# Mutating an antibody against a zinc-finger domain

A tryptophan projected from a target loop, next to a second tryptophan, and in the starting model it met residues from both antibody chains. The target was a zinc-finger domain-containing protein from Pseudonocardiaceae, and the binder an antibody Fv. All structures and binding outcomes described here were computed, and none was measured.

Target sequence: MGPFRWQQAEGRRHAYHVEKTATPHPGIAFAALCGAEVTPEERDFIELSGWWHDPTCWSCDREWRVRAGFPDHDIPPLPKA

Starting Fv: VH: QVQLQQPGTDLVKPGASVKLSCKASGYLPDDNEFHWVKQRPGQGLEWIGNIYLLSDKVNQNEKFKNKATLTVDKSSSTAYMHLSSLTSEDSAVYYCAIGLGQYIYWGQGTTLTVSS VL: DIVMTQSQKFMSTSVGDRVSVTCKASQNVGKSLAWYQQKPGQSPKALIYSASYRLSGVPDRFTGSGSGTDFTLTISDVQSEDLTEYFCEQSNSNPPTFGGGTKLEIK

Co-folded model of the target and the binder:
Amino acid sequence: MGPFRWQQAEGRRHAYHVEKTATPHPGIAFAALCGAEVTPEERDFIELSGWWHDPTCWSCDREWRVRAGFPDHDIPPLPKA
Amino acid sequence: QVQLQQPGTDLVKPGASVKLSCKASGYLPDDNEFHWVKQRPGQGLEWIGNIYLLSDKVNQNEKFKNKATLTVDKSSSTAYMHLSSLTSEDSAVYYCAIGLGQYIYWGQGTTLTVSS
Amino acid sequence: DIVMTQSQKFMSTSVGDRVSVTCKASQNVGKSLAWYQQKPGQSPKALIYSASYRLSGVPDRFTGSGSGTDFTLTISDVQSEDLTEYFCEQSNSNPPTFGGGTKLEIK
């Protein structure tokens, strides 16, 4: 299992690195792979019922794919400015 | 890119059991979840449950706790759903789906027919 | 379980029109509502998450709105490929549950 985990916070699913981020808890901010610092609430820890409650943070997904070693064709291209 | 392969059809007799499969291909570095969804003709979708590829963690709809058993084979990246004590109400299309980051990838579904 | 009701099973429309598909939850689901499209013989395709967030690759003629119990998927400038079936799905409470579907047909 890789060193990345996902946590809902502030309306999105965010990725984080388990060795660089303490286990997320309600009311405590954590640093996401996208560079944002996000604070989950108690609602964000209700077990996902097999689907995602909120949309996945696009930047977290891309950064996760880069760091996890996905092939280039599985990594979304950077958006144009 | 991830693709899910399911057998197209299966025909079984009432009272029997069946084991449906869902094989993932592509790069799966993490503990990805496989979902199973039932769709009977003219009806909406019903979520059966999910199972995580590496940890074997299962979350299941209570409605299906005595009908469906979910397992995985890590070495082949294949999820299985065992359906027991089959009746005509189990005749449906069964989809598997896998979550990978921002995407959910769906299999094409297995049409199960339970008939005398 | 939260019951998701799509009161119209069939809706007639024409290419170029604007159509709205409705979905009502039996309890408050906040914004934890998704919309799916399903063409005959195909698996579902997710269009919208979190009531209004359009997935990448989904045309912007699809918009979602609502919160709480009342939700709407609106298709502007309907295209022939949009004349298929749409389901809502709540993920606020276990188990996730789906609406019964609404089929759009040519008028």

Numbering runs sequentially along each chain, and antibody residues are labelled heavy or light. Initially, the heavy and light chains surrounded the target loop from S49 to P55, while heavy CDR-H1 and CDR-H3 reached the helical residues D61, W64 and R65 and nearby F70. Each round mutated the reference, meaning the best design so far, and was compared with it.

## Heavy S55N/Y103S

With heavy S55N/Y103S, predicted binding was reduced, and the starting design remained the reference. Heavy S55 in CDR-H2 had only grazed target M1, whereas heavy Y103 in CDR-H3 had rested against target R65. The variant could not be placed reliably. Losing an aromatic face beside the arginine is a plausible cause, although the mutations were not separated.

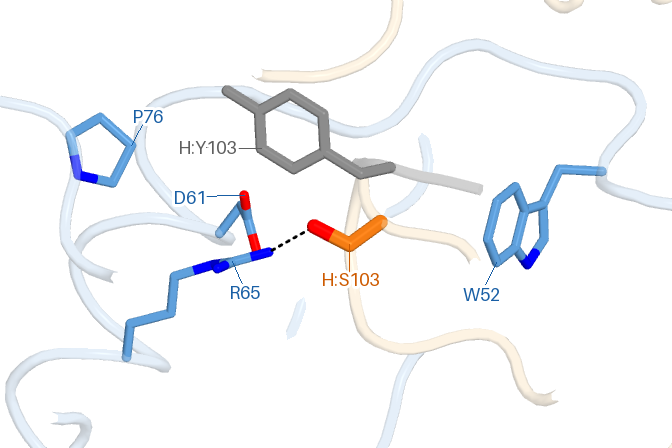
Heavy Y103S is shown near target D61, R65 and P76, with the old side chain gray, the new one orange and target residues blue. Each close-up shows one of several predicted models, with close polar atoms joined by dashes; the discussion ignores those that don't recur across predictions.

## Light S93I/P95Y

Light S93I/P95Y left predicted binding essentially unchanged and was not retained. Neither CDR-L3 position had touched the target consistently. The isoleucine still did not, and the tyrosine merely brushed target S49, while light N94 lost its hydrogen bond to that residue's backbone. The added bulk apparently found little to engage.

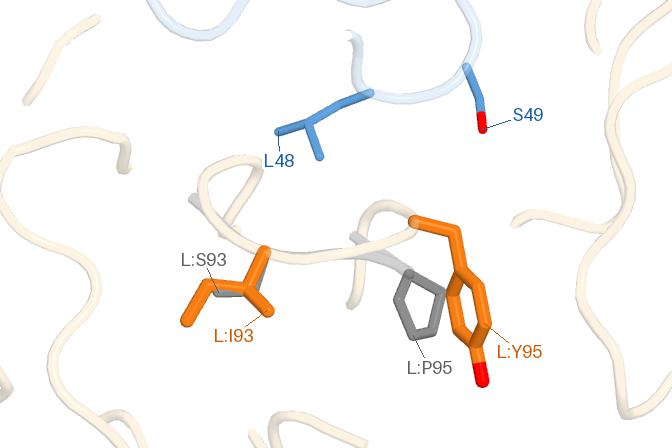
Light S93I/P95Y is shown with target L48 and S49.

## Heavy G101R and light S91N

Heavy G101R with light S91N came out far behind in the prediction and was discarded. The backbone of heavy G101 had hydrogen-bonded to target R13 and T56, and light S91 had formed a backbone hydrogen bond with target H53. No dependable binding orientation survived. Glycine permits a close backbone approach that arginine may obstruct, but the light-chain mutation could also have contributed.

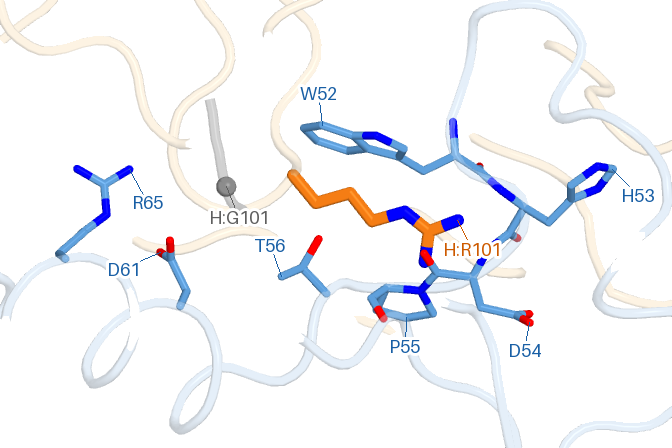
Heavy G101R is overlaid on the earlier design's pose, near target P55, T56 and D61.

## Heavy Q102Y

Heavy Q102Y performed about as well as the reference in silico and was not adopted. The CDR-H3 glutamine had lain against target T56, W58 and D61, hydrogen-bonding to the aspartate. Tyrosine covered the same residues, with a backbone hydrogen bond to D61 instead. The position therefore seemed to have room for a ring without profiting from it.

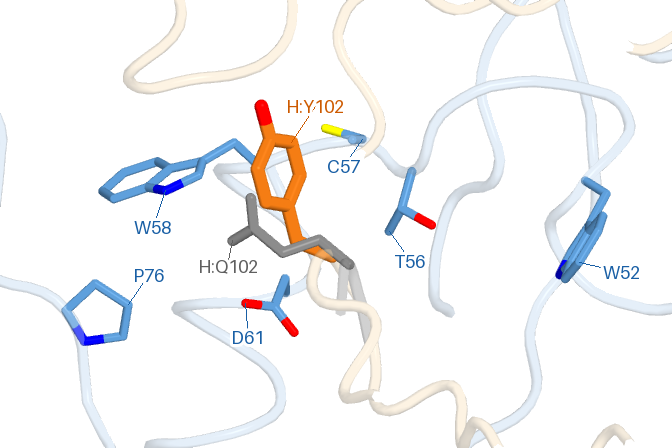
Heavy Q102Y is shown beside target T56, W58 and D61.

## Heavy I98L

Heavy I98L was favored by the calculation and became the reference. Neither isoleucine nor leucine at this position, at the base of CDR-H3, made persistent contact with the target, so the contacts do not explain the gain. Moving the side-chain branch away from the backbone may have helped the loop settle.

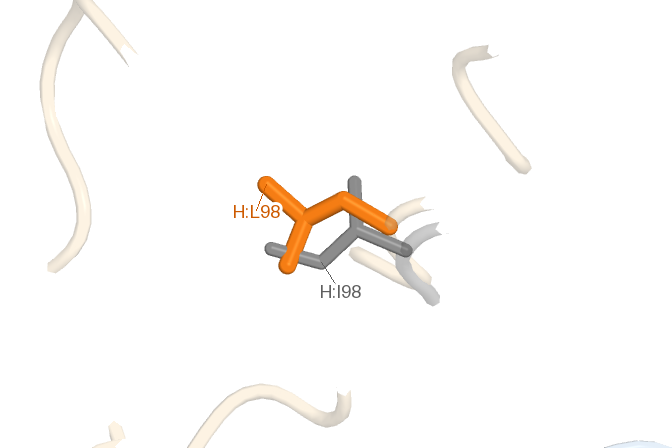
Heavy I98L is shown with no target residue close enough to draw.

## Heavy N59D

After heavy N59D, the modelled interaction was about as strong as before, and the asparagine was kept. Both side chains sat against target S49 from CDR-H2. They are nearly identical in shape, and the added negative charge appeared to matter little beside a neutral serine.

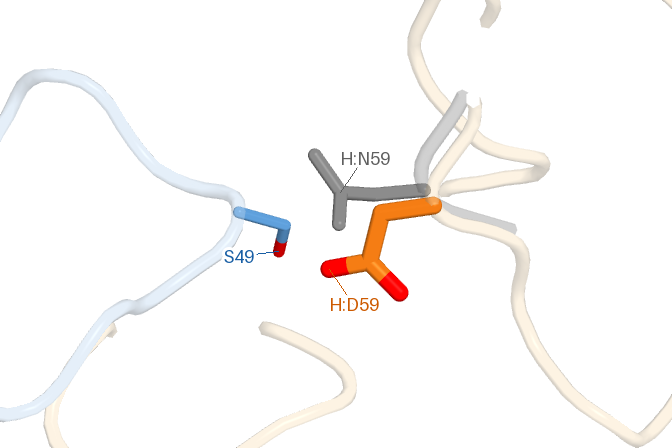
Heavy N59D is shown next to target S49.

## Heavy H35R/G99R

Heavy H35R/G99R outperformed the reference in silico, and both mutations were carried forward. In CDR-H1, heavy H35 had contacted target G50 and W51; the arginine stayed against W51 and hydrogen-bonded to the backbone of target S49. In CDR-H3, heavy G99 had lacked a stable contact, whereas the arginine reached target W51 and R13, despite sharing the latter's positive charge. Heavy E33 also gained contact and a hydrogen bond with W51, although light N94 lost a hydrogen bond to S49.

Arginine's flat, charged end suits an aromatic face, so fuller enclosure of the tryptophan may have outweighed the repulsion. Neither mutation can be credited alone.

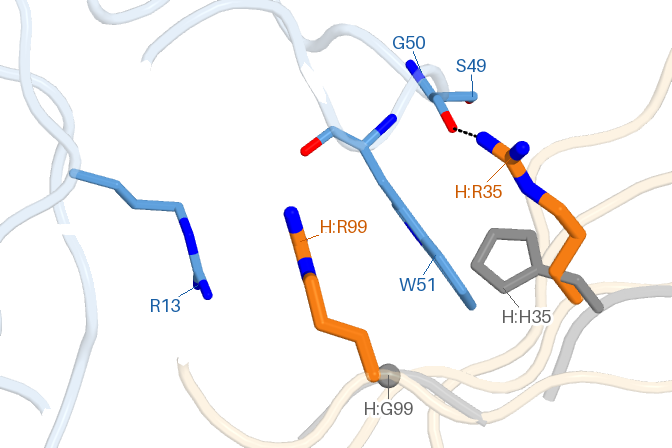
Heavy H35R/G99R is shown around target R13, S49, G50 and W51.

## Heavy G101W and light E89L

Heavy G101W with light E89L was strongly disfavored by the calculation and was dropped. In the reference, the heavy G101 backbone hydrogen-bonded to target R13, and light E89 in CDR-L3 to target W52. The variant had no trustworthy placement. As with the earlier arginine, a large replacement for glycine may have crowded the interface, and leucine also could not accept the tryptophan's hydrogen bond.

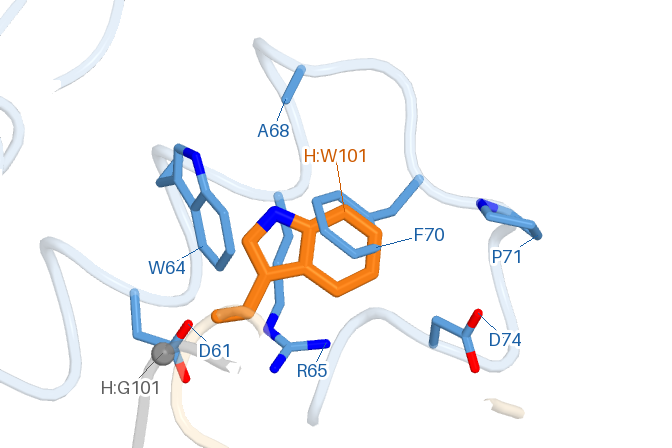
Heavy G101W is superimposed on the earlier design's pose, near target D61, W64, R65 and F70.

## Heavy Y27K/R35M

The modelled interaction became much weaker with heavy Y27K/R35M, so the reference stood. Heavy Y27 in CDR-H1 had covered target A68, G69, F70 and P71 and hydrogen-bonded to the A68 backbone; lysine made no lasting contact. Methionine at heavy 35 still touched target W51, but the hydrogen bonds from heavy R35 and N50 to the target S49 backbone disappeared. Either the missing ring or the missing polar anchoring could account for the decline.

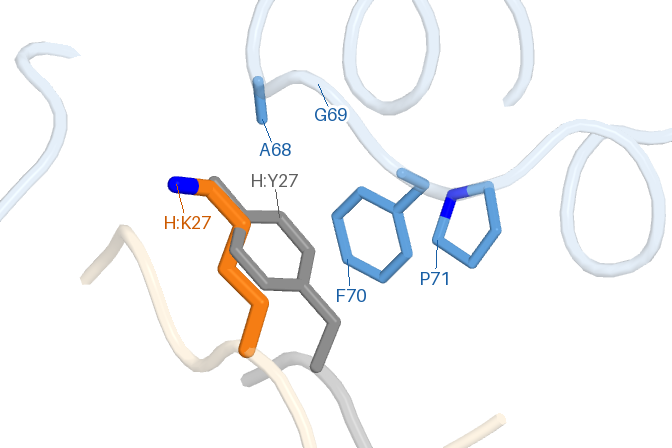
Heavy Y27K is shown beside target A68, G69, F70 and P71.

## Heavy L100Y and light P96L

Heavy L100Y with light P96L underperformed by a wide margin in silico and was set aside. Heavy L100 in CDR-H3 had nestled against target W64 and F70, with a backbone hydrogen bond to target R65, while light P96 in CDR-L3 lay against target S49 and G50. The variant's position on the target was uncertain. Both replacements were larger and may have overfilled snug sites.

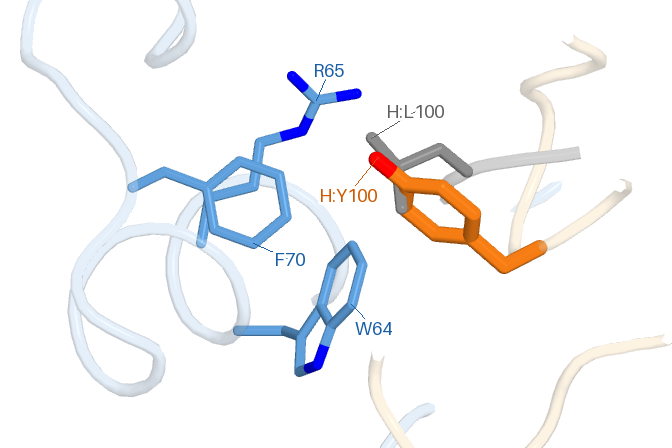
Heavy L100Y is shown with target W64, R65 and F70.

## Heavy D56G and light S93Q

Predicted binding was improved by heavy D56G with light S93Q, and this variant became the reference. Heavy position 56 in CDR-H2 had no regular target contact before or after, and light position 93 only skimmed target L48 as either residue. The contacts leave this gain unexplained. Removing a charge or freeing the CDR-H2 backbone might have helped, but neither mutation was tested alone.

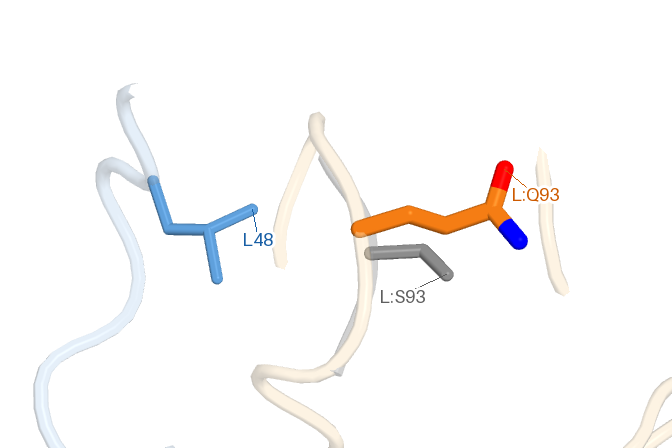
Light S93Q is shown near target L48.

## Heavy R99G/Q102R

Heavy R99G/Q102R greatly reduced predicted binding and was not kept. Returning heavy 99 to glycine replaced the arginine's contacts with target R13 and W51 by a faint touch on W51 and W52, and heavy E33 lost its hold on W51. Arginine at heavy 102 preserved glutamine's contacts with target T56 and D61 and added W58, but of the hydrogen bonding to D61, only the backbone part remained. Relieving the like-charge pairing with R13 did not appear to offset these losses.

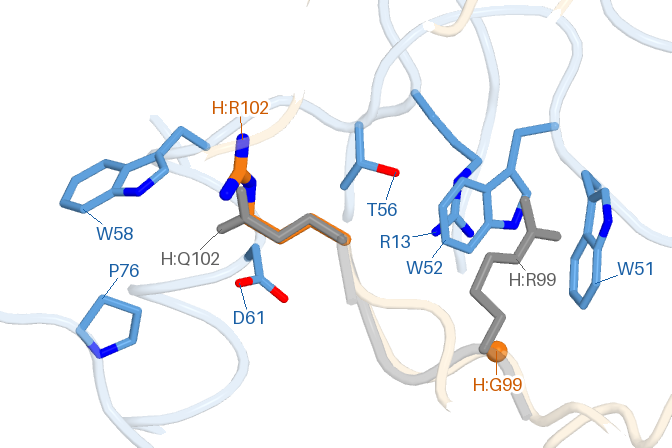
Heavy R99G/Q102R is shown with target R13, W51, T56 and D61.

## Heavy R99A/Q102R

Heavy R99A/Q102R also fell far behind in the prediction, leaving the reference in place. Alanine touched target W52 instead of R13 and W51, and the hydrogen bonds from heavy E33 to target W51 and heavy R35 to target S49 were lost. This time heavy R102 formed a salt bridge with target D61, which did not rescue the design. Shortening heavy R99 plausibly loosened the enclosure of W51, although Q102R was present in both rounds and may share the responsibility.

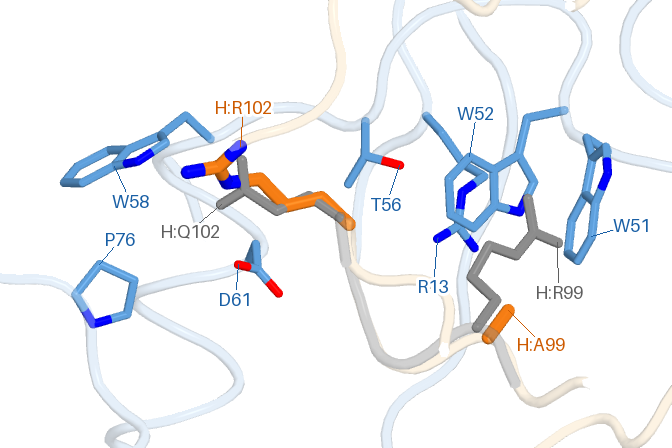
Heavy R99A/Q102R is shown with target R13, W51, W52 and D61.

## Light Y49N/Q93V

With light Y49N/Q93V, predicted binding hardly moved, and neither mutation was retained. The framework residue light Y49 had contacted target W52 and P55; asparagine kept only W52. Light Y53 picked up P55, however, and light S50 hydrogen-bonded to the target H53 backbone, perhaps compensating. Valine at light 93, like glutamine, remained marginal to target L48.

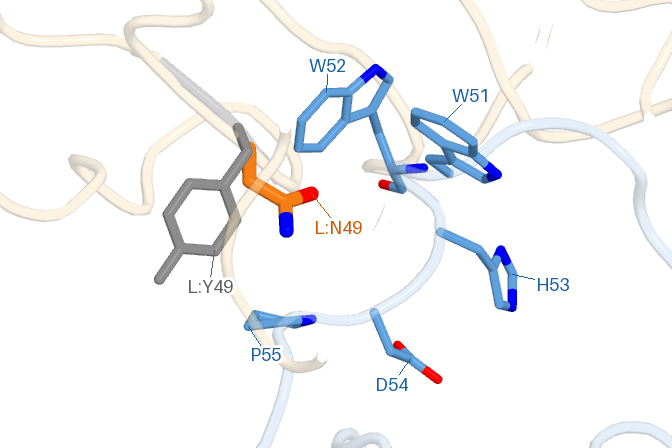
Light Y49N is shown beside target W52, H53 and P55.

## Heavy R35L/I104L

The calculation strongly disfavored heavy R35L/I104L, which was discarded. Leucine at heavy 35 touched target G50, giving up arginine's contact with W51 and its hydrogen bond to the S49 backbone. Leucine at heavy 104 in CDR-H3 kept target W51 but lost W52. Heavy E33 and N50 also lost their hydrogen bonds to this loop. As with methionine, a nonpolar residue at heavy 35 seemed unable to sustain the polar network, though neither substitution was isolated.

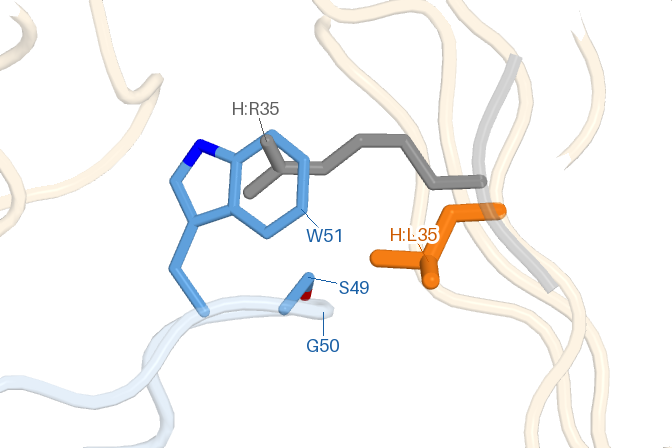
Heavy R35L is shown with target S49, G50 and W51.

## Light S32L/Y49L

Light S32L/Y49L weakened the modelled interaction, and the reference was retained. Light S32 in CDR-L1 had hydrogen-bonded to the backbone and side chain of target H53, whereas leucine just grazed target D54. Leucine at light 49 contacted target H53 and P55 rather than W52 and P55. Heavy R35 and A97 switched from target W51 to W52, suggesting a displaced loop. Since light 49 had tolerated asparagine, the lost serine hydroxyl is the likelier, though unproven, cause.

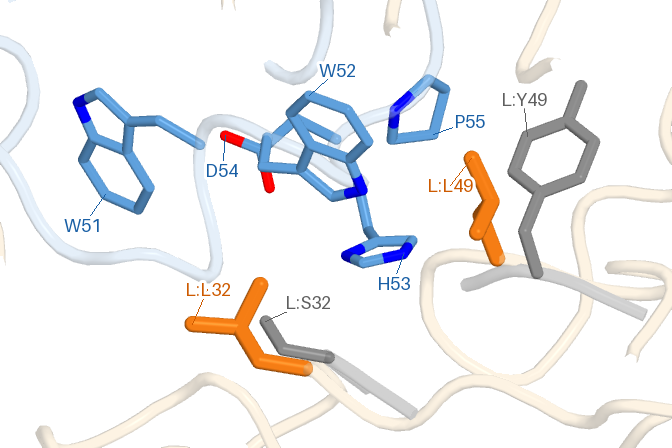
Light S32L/Y49L is shown along the target loop from W51 to P55.

## Heavy Y52F/L100I

Heavy Y52F/L100I came out far behind the reference in the prediction and was not adopted. Heavy Y52 in CDR-H2 had only fleetingly met target E47, and phenylalanine made no consistent contact. Isoleucine at heavy 100 kept the backbone hydrogen bond to target R65 but lost leucine's contacts with W64 and F70. Together with the tyrosine variant, this suggested a site selective for leucine's shape, although each had a companion mutation.

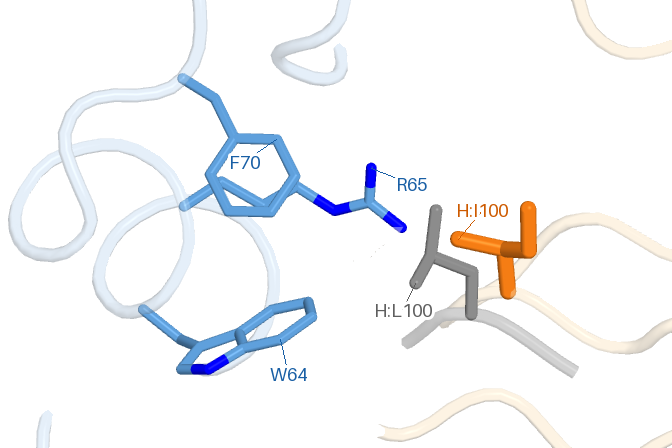
Heavy L100I is shown near target W64, R65 and F70.

## The final design and the target's preferences

The best design combined heavy H35R/D56G/I98L/G99R with light S93Q. It far outperformed the starting Fv in silico, and its interface was predicted with confidence.

Final Fv: VH: QVQLQQPGTDLVKPGASVKLSCKASGYLPDDNEFRWVKQRPGQGLEWIGNIYLLSGKVNQNEKFKNKATLTVDKSSSTAYMHLSSLTSEDSAVYYCALRLGQYIYWGQGTTLTVSS VL: DIVMTQSQKFMSTSVGDRVSVTCKASQNVGKSLAWYQQKPGQSPKALIYSASYRLSGVPDRFTGSGSGTDFTLTISDVQSEDLTEYFCEQSNQNPPTFGGGTKLEIK

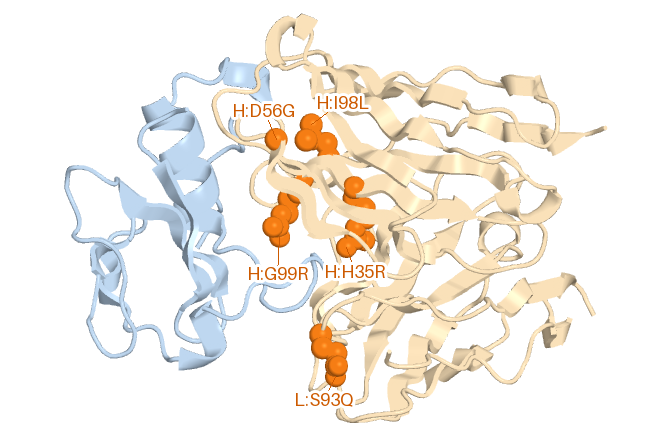
The whole final complex is shown with the target pale blue, the binder pale orange and side chains differing from the start as orange spheres.

The predictions favored enclosing the target's adjacent tryptophans with side chains offering both surface and hydrogen bonds. Heavy E33, R35 and R99 surrounded target W51, with heavy R35 and N50 securing the S49 backbone. Light Y36 and E89 hydrogen-bonded to target W52, heavy I104 touched both rings, and the small, polar light S32 held target H53.

Across the rest of the site, the calculations favored an aromatic residue at heavy 27 over target G69 to P71, leucine at heavy 100 against target W64 and F70, glycine at heavy 101, and tyrosine at heavy 103 beside target R65. Heavy 102 accepted glutamine or tyrosine near target D61, and heavy 59 and light 93 tolerated change.

Most of these preferences were inferred from paired mutations. With that reservation, the predictions argued against bulk at heavy 101, reshaping heavy L100, placing nonpolar residues at heavy 35 or light 32, and trading the long arginine at heavy 99 for a salt bridge elsewhere.